Scientist: The target is the DUF3892 domain-containing protein from Fructilactobacillus lindneri.

Target sequence: MVIIMNDEIIKVHLDNPDSDKESDITSVQLLNGGVVSIELIISYIDSGTKFFYTTASKAIADVEVVRPEGKMPYIRTMHDGTLDDNLLSLPRF

Starting minibinder sequence: QLSEEERFRRFARAFRRALRRNGLTLSDADRERFAREEFERTVAIGRELSDADFDYIVFFVRRQLA

Computed backbone of the complex, before any changes:
């Protein structure tokens, strides 16, 4: 049985709290879950779970995986050309 | 260096602990099926998952049963 899952990210954690890079996010807080490592989030995106967040302007922005060659994968905001913020607009923990 | 079977046994024990921690009761058949499915979904991570990661896995499983 295949179930489509949607999960909202409400906070982000960066080991360097002063970083301005989405690629430095190492874990997230989910609305209906706890704190989840970025590696687990990526595994669930790869298997079909949709992750999103609510922008400062109250729009829904989807999250995507980026896989640079020779580097660790990370998540970032999927832009549709109208968004002017990213995951780093969320509260940090 | 652990075999895949030993890694699965460790995963299954942690998954059972997370089920108890989160109050989710499964039949033996469902527990074994989900343990294998979620192990396969996460095996590429290559490190031991935290309790918080297993709490999310249980949350994911719970929604599939709804």
């Amino acid at each position: 049985m295949v179930i489509i899952m949607n999960d909202e990210i409400i906070k982000v954690h960066l080991d360097n709290p002063d970083s301005d890079k989405e690629s430095d996010i190492t874990s997230v807080q989910l609305l209906n879950g706890g704190v989840v490592s970025i590696e687990l989030i990526i595994s669930y995106i790869d298997s079909g779970t949709k992750f999103f967040y609510t922008t400062a302007s109250k729009a829904i922005a989807d999250v995507e995986v980026v896989r640079p060659e020779g580097k660790m994968p990370y998540i970032r905001t999927m832009h549709d050309g109208t968004l002017d913020d990213n995951l780093l607009s969320l509260p940090r923990f | 260096q652990l075999s895949e079977e030993e890694r699965f046994r460790r995963f299954a024990r942690a998954f059972r602990r997370a089920l108890r921690r989160n109050g989710l009761t499964l039949s033996d058949a469902d527990r074994e099926r989900f343990a294998r499915e979620e192990f396969e979904r996460t095996v590429a991570i290559g490190r031991e998952l935290s309790d918080a990661d297993f709490d999310y896995i249980v949350f994911f499983v719970r929604r599939q049963l709804a």

All structures and outcomes here come from computation, not from experimental measurement.

The first trial is I45W+Y56F, in a binder loop and helix 3. What happens?

Colleague: The variant is predicted to bind much more weakly. Originally, Ile45 rests against the target's Glu39 and Leu40, while Tyr56 hydrogen-bonds to target Asp7 and lies on a hydrophobic patch including Leu30, Val36 and Phe51. The variant cannot be placed reliably, so its contacts are unknown. The starting design remains the baseline.

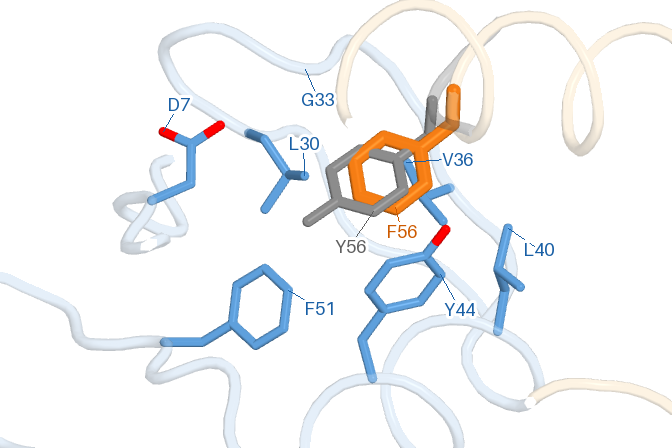
Y56F is shown with the old side chain gray, the new one orange and target residues, including Asp7, Leu30 and Phe51, blue. Here and below, any dashes link polar atoms that lie close in one sampled model; only those that persist from model to model count as bonds in the text.

Scientist: What about D53F+R63F, both in helix 3?

Colleague: The modelled interface deteriorates sharply, leaving no dependable binding arrangement. In the baseline, Asp53 hydrogen-bonds to the side chain and backbone of target Ser37, and Arg63 forms a salt bridge with target Asp7. Phenylalanine can do neither job, so either loss could matter.

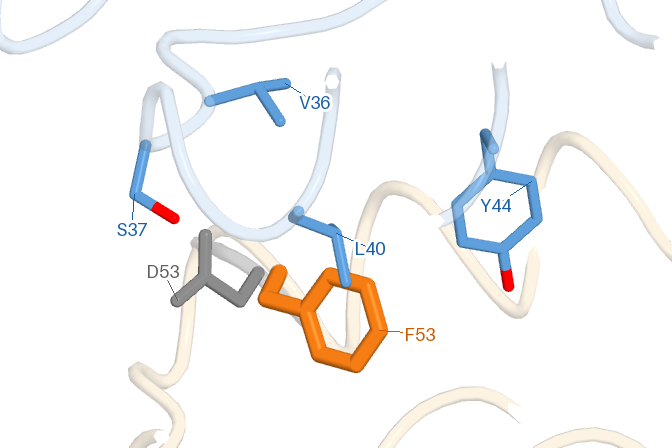
D53F, overlaid on the earlier design's pose, appears beside target Val36, Ser37 and Leu40.

Scientist: How does R41W+Y56H fare, across helices 2 and 3?

Colleague: It is expected to be a far weaker binder, and its position is uncertain. Arg41 had touched the target's Tyr44 and hydrogen-bonded to its Ser47. Tryptophan may fit poorly there, or histidine may be too small and polar to replace binder Tyr56.

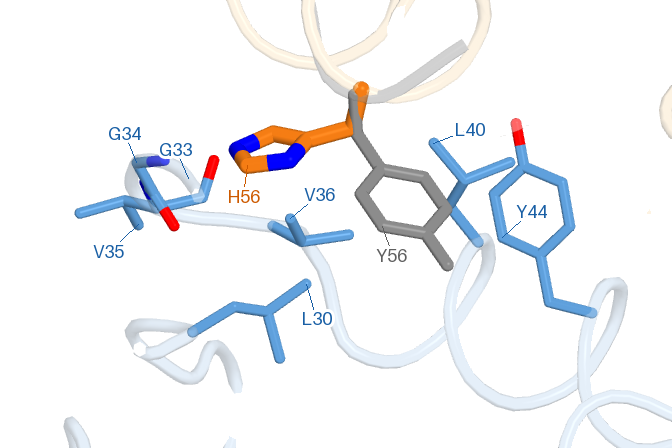
Y56H is shown among target Leu30, Val36, Leu40 and Tyr44.

Scientist: And E38I+Q64P, in the same two helices?

Colleague: Predicted binding is much weaker, with no trustworthy placement. Isoleucine cannot reproduce the hydrogen bond from Glu38 to target Tyr44. Proline may also distort the end of helix 3, where Gln64 meets target Met5. This trial cannot separate those effects.

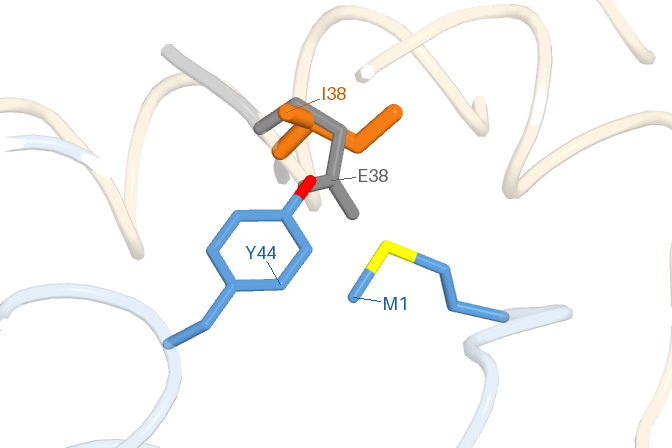
E38I is drawn with target Met1 and Tyr44.

Scientist: What does Y56F do alone?

Colleague: Predicted binding is about the same, so the baseline keeps tyrosine. The ring still covers the target's Leu30, Val36, Leu40 and Tyr44, although target Asp7 loses both the hydrogen bond and its salt bridge with binder Arg63. The hydroxyl seems dispensable, which points to bulky Trp45, alone or in combination, as the problem in the first trial.

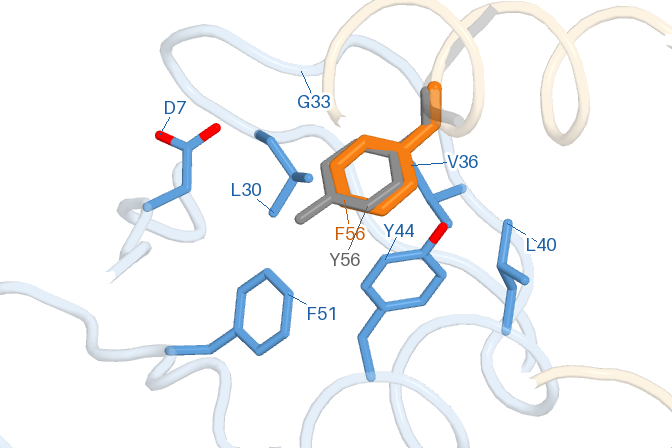
Y56F appears with target Asp7, Leu30, Val36, Leu40 and Tyr44.

Scientist: Next is L49M+F60R, in the loop and helix 3. What is the result?

Colleague: This design is predicted to bind more tightly and becomes the baseline, carrying both substitutions forward. Met49, like the leucine before it, only grazes target Leu40. Arg60 keeps phenylalanine's contacts with the target's Met5 and Tyr44 and adds a hydrogen bond to its Thr49. Elsewhere, Arg41 loses its hydrogen bond to target Ser47, and Tyr56 its contact with target Leu40. Arginine's long stem and polar tip plausibly suit this mixed surface, but neither substitution is tested alone.

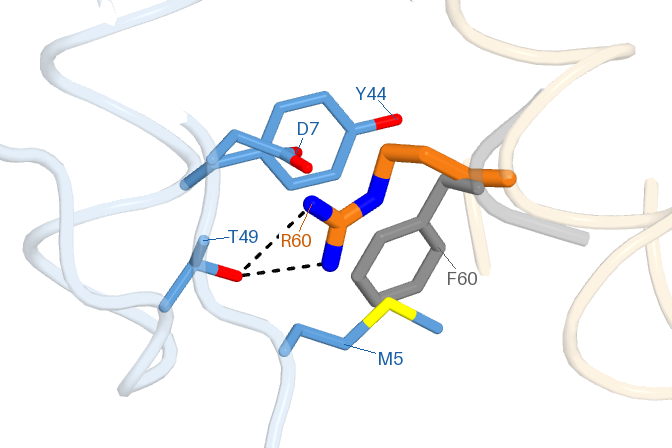
F60R is shown near target Met5, Asp7, Tyr44 and Thr49.

Scientist: From that baseline, what does D53R+F59I do in helix 3?

Colleague: The modelled interface deteriorates severely, and no reliable complex emerges. A long, positive side chain replaces the short hydrogen-bond acceptor facing target Ser37. Meanwhile, isoleucine removes the flat ring that lay against the target's Asn32 and Gly33. Either could be responsible.

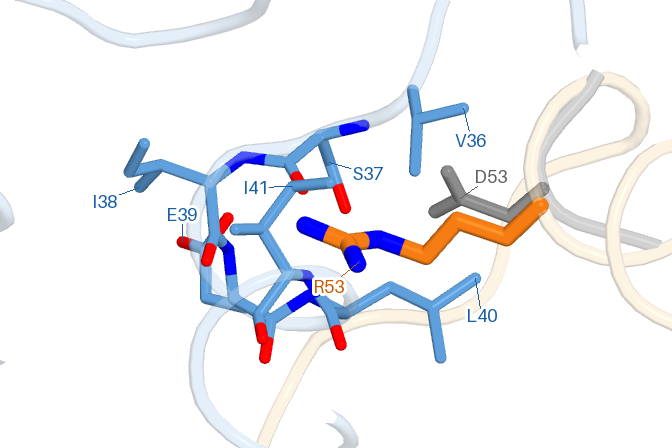
D53R is superimposed on the earlier design's pose near target Ser37, Glu39 and Leu40.

Scientist: And D53E by itself?

Colleague: It is expected to bind about as well, and the baseline retains Asp53. Glutamate preserves the hydrogen bonds to target Ser37 and the contact with Leu40, and also reaches target Val36. The site appears to accept extra length when the carboxylate is kept.

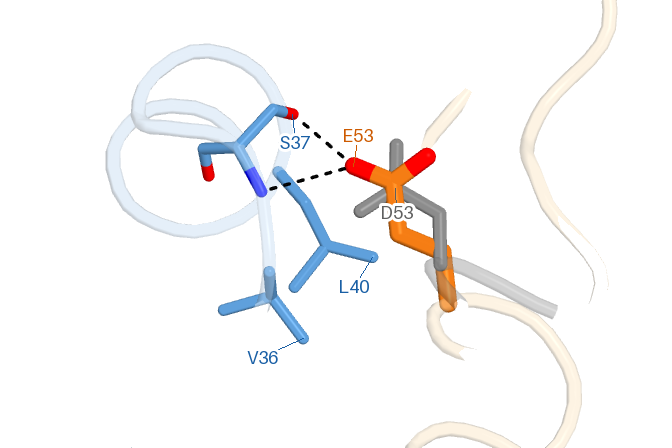
D53E is drawn beside target Val36, Ser37 and Leu40.

Scientist: What comes of D53Y+Y56F, about a helical turn apart?

Colleague: The pair is predicted to bind far more weakly, without a credible docked position. Y56F was neutral in the starting design, so suspicion falls on Tyr53. Its large ring probably cannot mimic the way a carboxylate engages target Ser37.

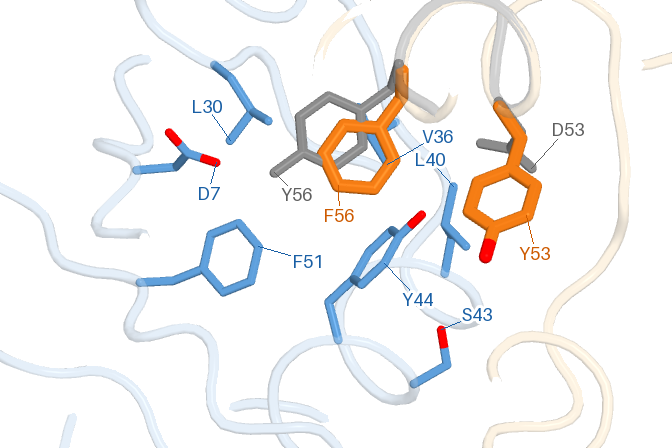
D53Y+Y56F is laid onto the earlier design's pose, with target Asp7, Val36, Leu40 and Tyr44.

Scientist: Back in helix 2, how does E38Q do?

Colleague: It is expected to be a weaker binder. Gln38 keeps the hydrogen bond to target Tyr44 and adds packing against it, while binder Tyr56 regains contact with target Leu40. These contacts don't explain the decline. Glutamate's charge may matter, but that is only an inference.

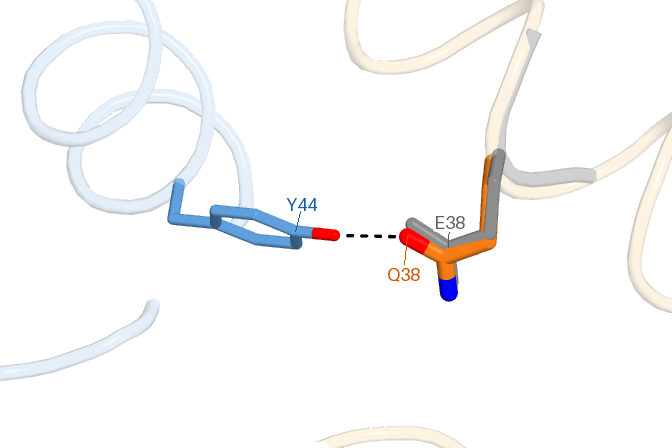
E38Q appears next to target Tyr44.

Scientist: What about D53K+R60K, placing lysines in helix 3?

Colleague: Predicted binding is much weaker, and the arrangement is too uncertain to read. Lysine's side chain cannot accept hydrogen bonds from target Ser37 as Asp53 does. It is also shorter than Arg60 and might not reach target Thr49.

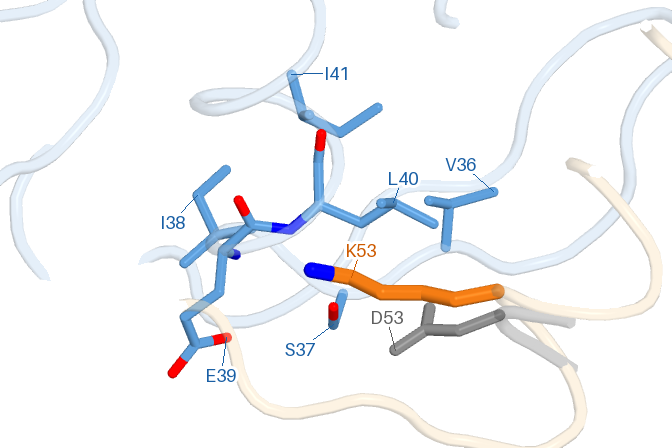
D53K, placed on the earlier design's pose, is shown with target Ser37, Glu39 and Leu40.

Scientist: How does F59Y, also in helix 3, compare?

Colleague: The modelled interface is essentially unchanged, so Phe59 stays. Both rings lie against the target's loop at Asn32 and Gly33, and the added hydroxyl finds no hydrogen-bond partner on the target. The ring seems to be the useful part.

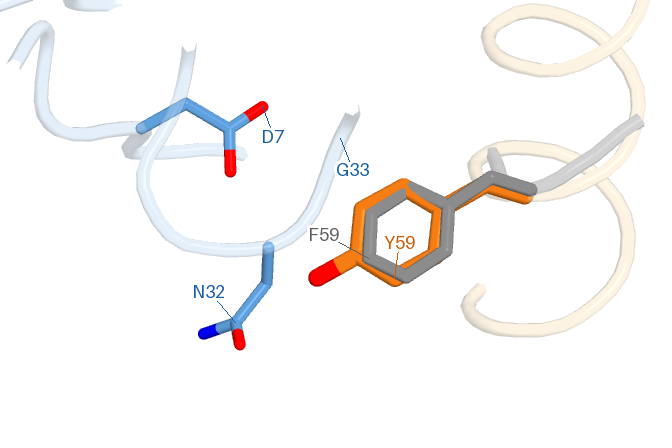
F59Y is drawn with target Asp7, Asn32 and Gly33.

Scientist: And D53E+Q64R, toward opposite ends of that helix?

Colleague: That variant is predicted to bind more weakly. Glu53 still hydrogen-bonds to target Ser37, and Arg64 touches target Met5 as glutamine did. Because D53E alone was neutral, Arg64 or the pairing is the likely cause, though the contacts don't reveal why.

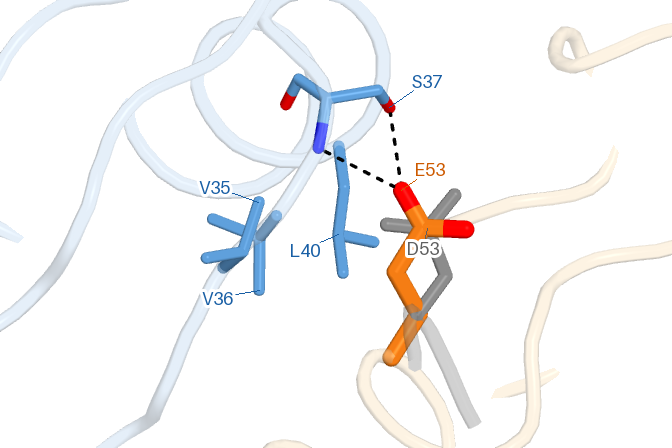
D53E is shown alongside target Val35, Val36, Ser37 and Leu40.

Scientist: What happens with Y56A+F59M?

Colleague: The modelled interface deteriorates greatly, with no well-defined pose. Alanine removes the ring that covered the target's Leu30, Val36, Tyr44 and Phe51, and flexible methionine replaces the ring against its Asn32 and Gly33. Lost aromatic packing is a reasonable explanation.

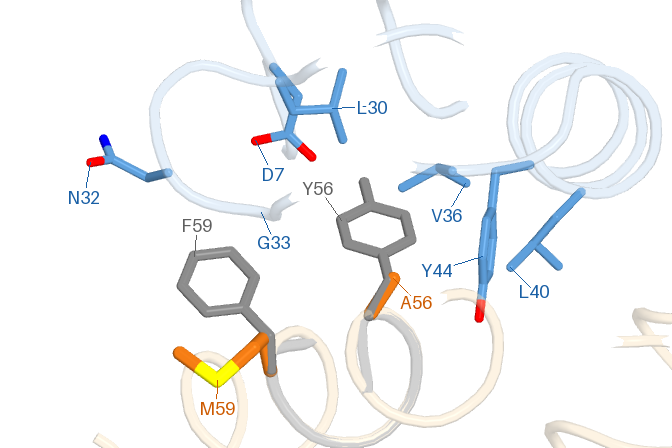
Y56A+F59M is overlaid on the earlier design's pose, among target Leu30, Asn32, Val36 and Tyr44.

Scientist: And Y56W+F59M?

Colleague: This too is expected to be a far weaker binder, and its contacts cannot be assigned. Tryptophan may be too large for the space that binder Tyr56 occupies. However, this trial shares F59M with the previous one, so methionine could contribute to both results.

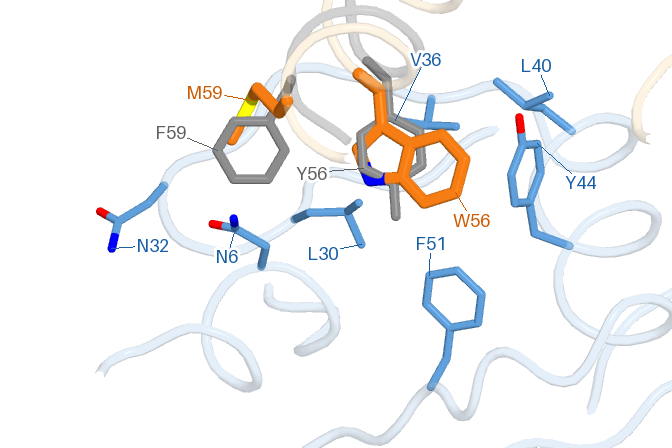
Y56W+F59M appears with target Leu30, Asn32, Tyr44 and Phe51.

Scientist: How about I45V+R63M, in the loop and helix 3?

Colleague: The design is predicted to bind more weakly. Val45 retains contact with the target's Glu39 and Leu40. Met63 gives up the salt bridge to target Asp7 and scarcely reaches target Met5, which also loses binder Gln64. The bridge disappeared without penalty in Y56F, so reduced packing around Met5, or from the smaller valine, may matter as well.

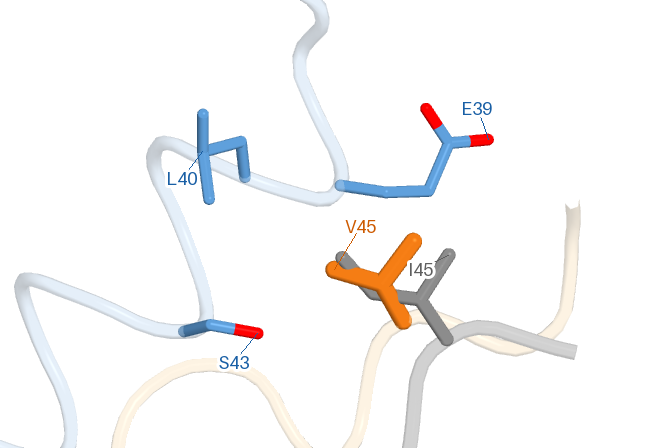
I45V is shown beside target Glu39, Leu40 and Ser43.

Scientist: What does A52S do, near the start of helix 3?

Colleague: The modelled interface improves, making this the new baseline. Ala52 only brushed target Val35, whereas serine hydrogen-bonds to that residue's backbone. A small hydroxyl seems well suited to this target strand, close to where binder Asp53 already attaches. Elsewhere, Glu38 gains packing against target Tyr44, and Arg47 loses its hydrogen bond to target Ser37.

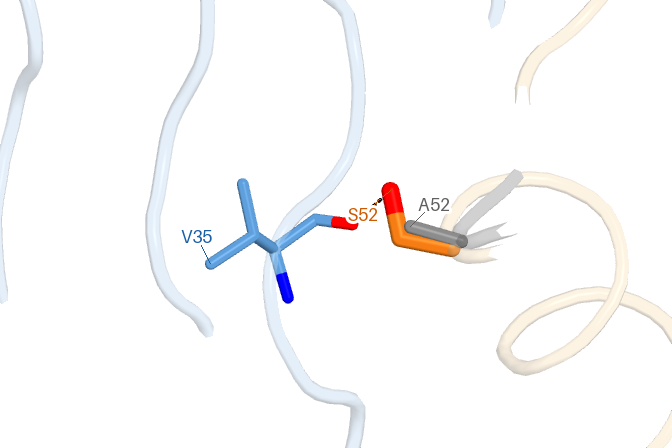
A52S is drawn with target Val35.

Scientist: Which design is best overall?

Colleague: The one carrying L49M+A52S+F60R, which is predicted to bind much more tightly than the starting design.

Final sequence: QLSEEERFRRFARAFRRALRRNGLTLSDADRERFAREEFERTVAIGREMSDSDFDYIVFRVRRQLA

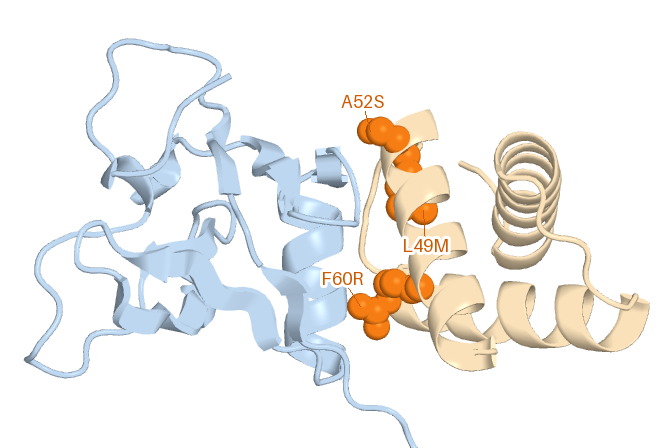
The final complex shows the target in pale blue and the binder in pale orange, with the side chains of L49M+A52S+F60R as orange spheres.

Scientist: So what does this target want from a binder?

Colleague: The predictions favor a helix 3 with aromatic residues in the middle and polar ones on either side. At one end, Ser52 and an acidic residue at 53, either aspartate or glutamate, hydrogen-bond to the target's strand at Val35 and Ser37. Tyrosine or phenylalanine serves at 56, over the hydrophobic patch, and at 59, against the target's Asn32 and Gly33. Farther along, Arg60 and Arg63 reach target Thr49 and Asp7 respectively, and join Gln64 around target Met5.

Outside that helix, the favored design keeps Glu38 and Arg41 against target Tyr44, Ile45 against target Leu40, and Arg47 paired with target Glu39.

The predictions argue against glutamine at binder position 38. They also discourage aromatic or positive residues at 53, tryptophan at 45, departures from tyrosine or phenylalanine at 56 and 59, and the replacements tried at 41, 63 and 64, though those warnings all rest on paired substitutions.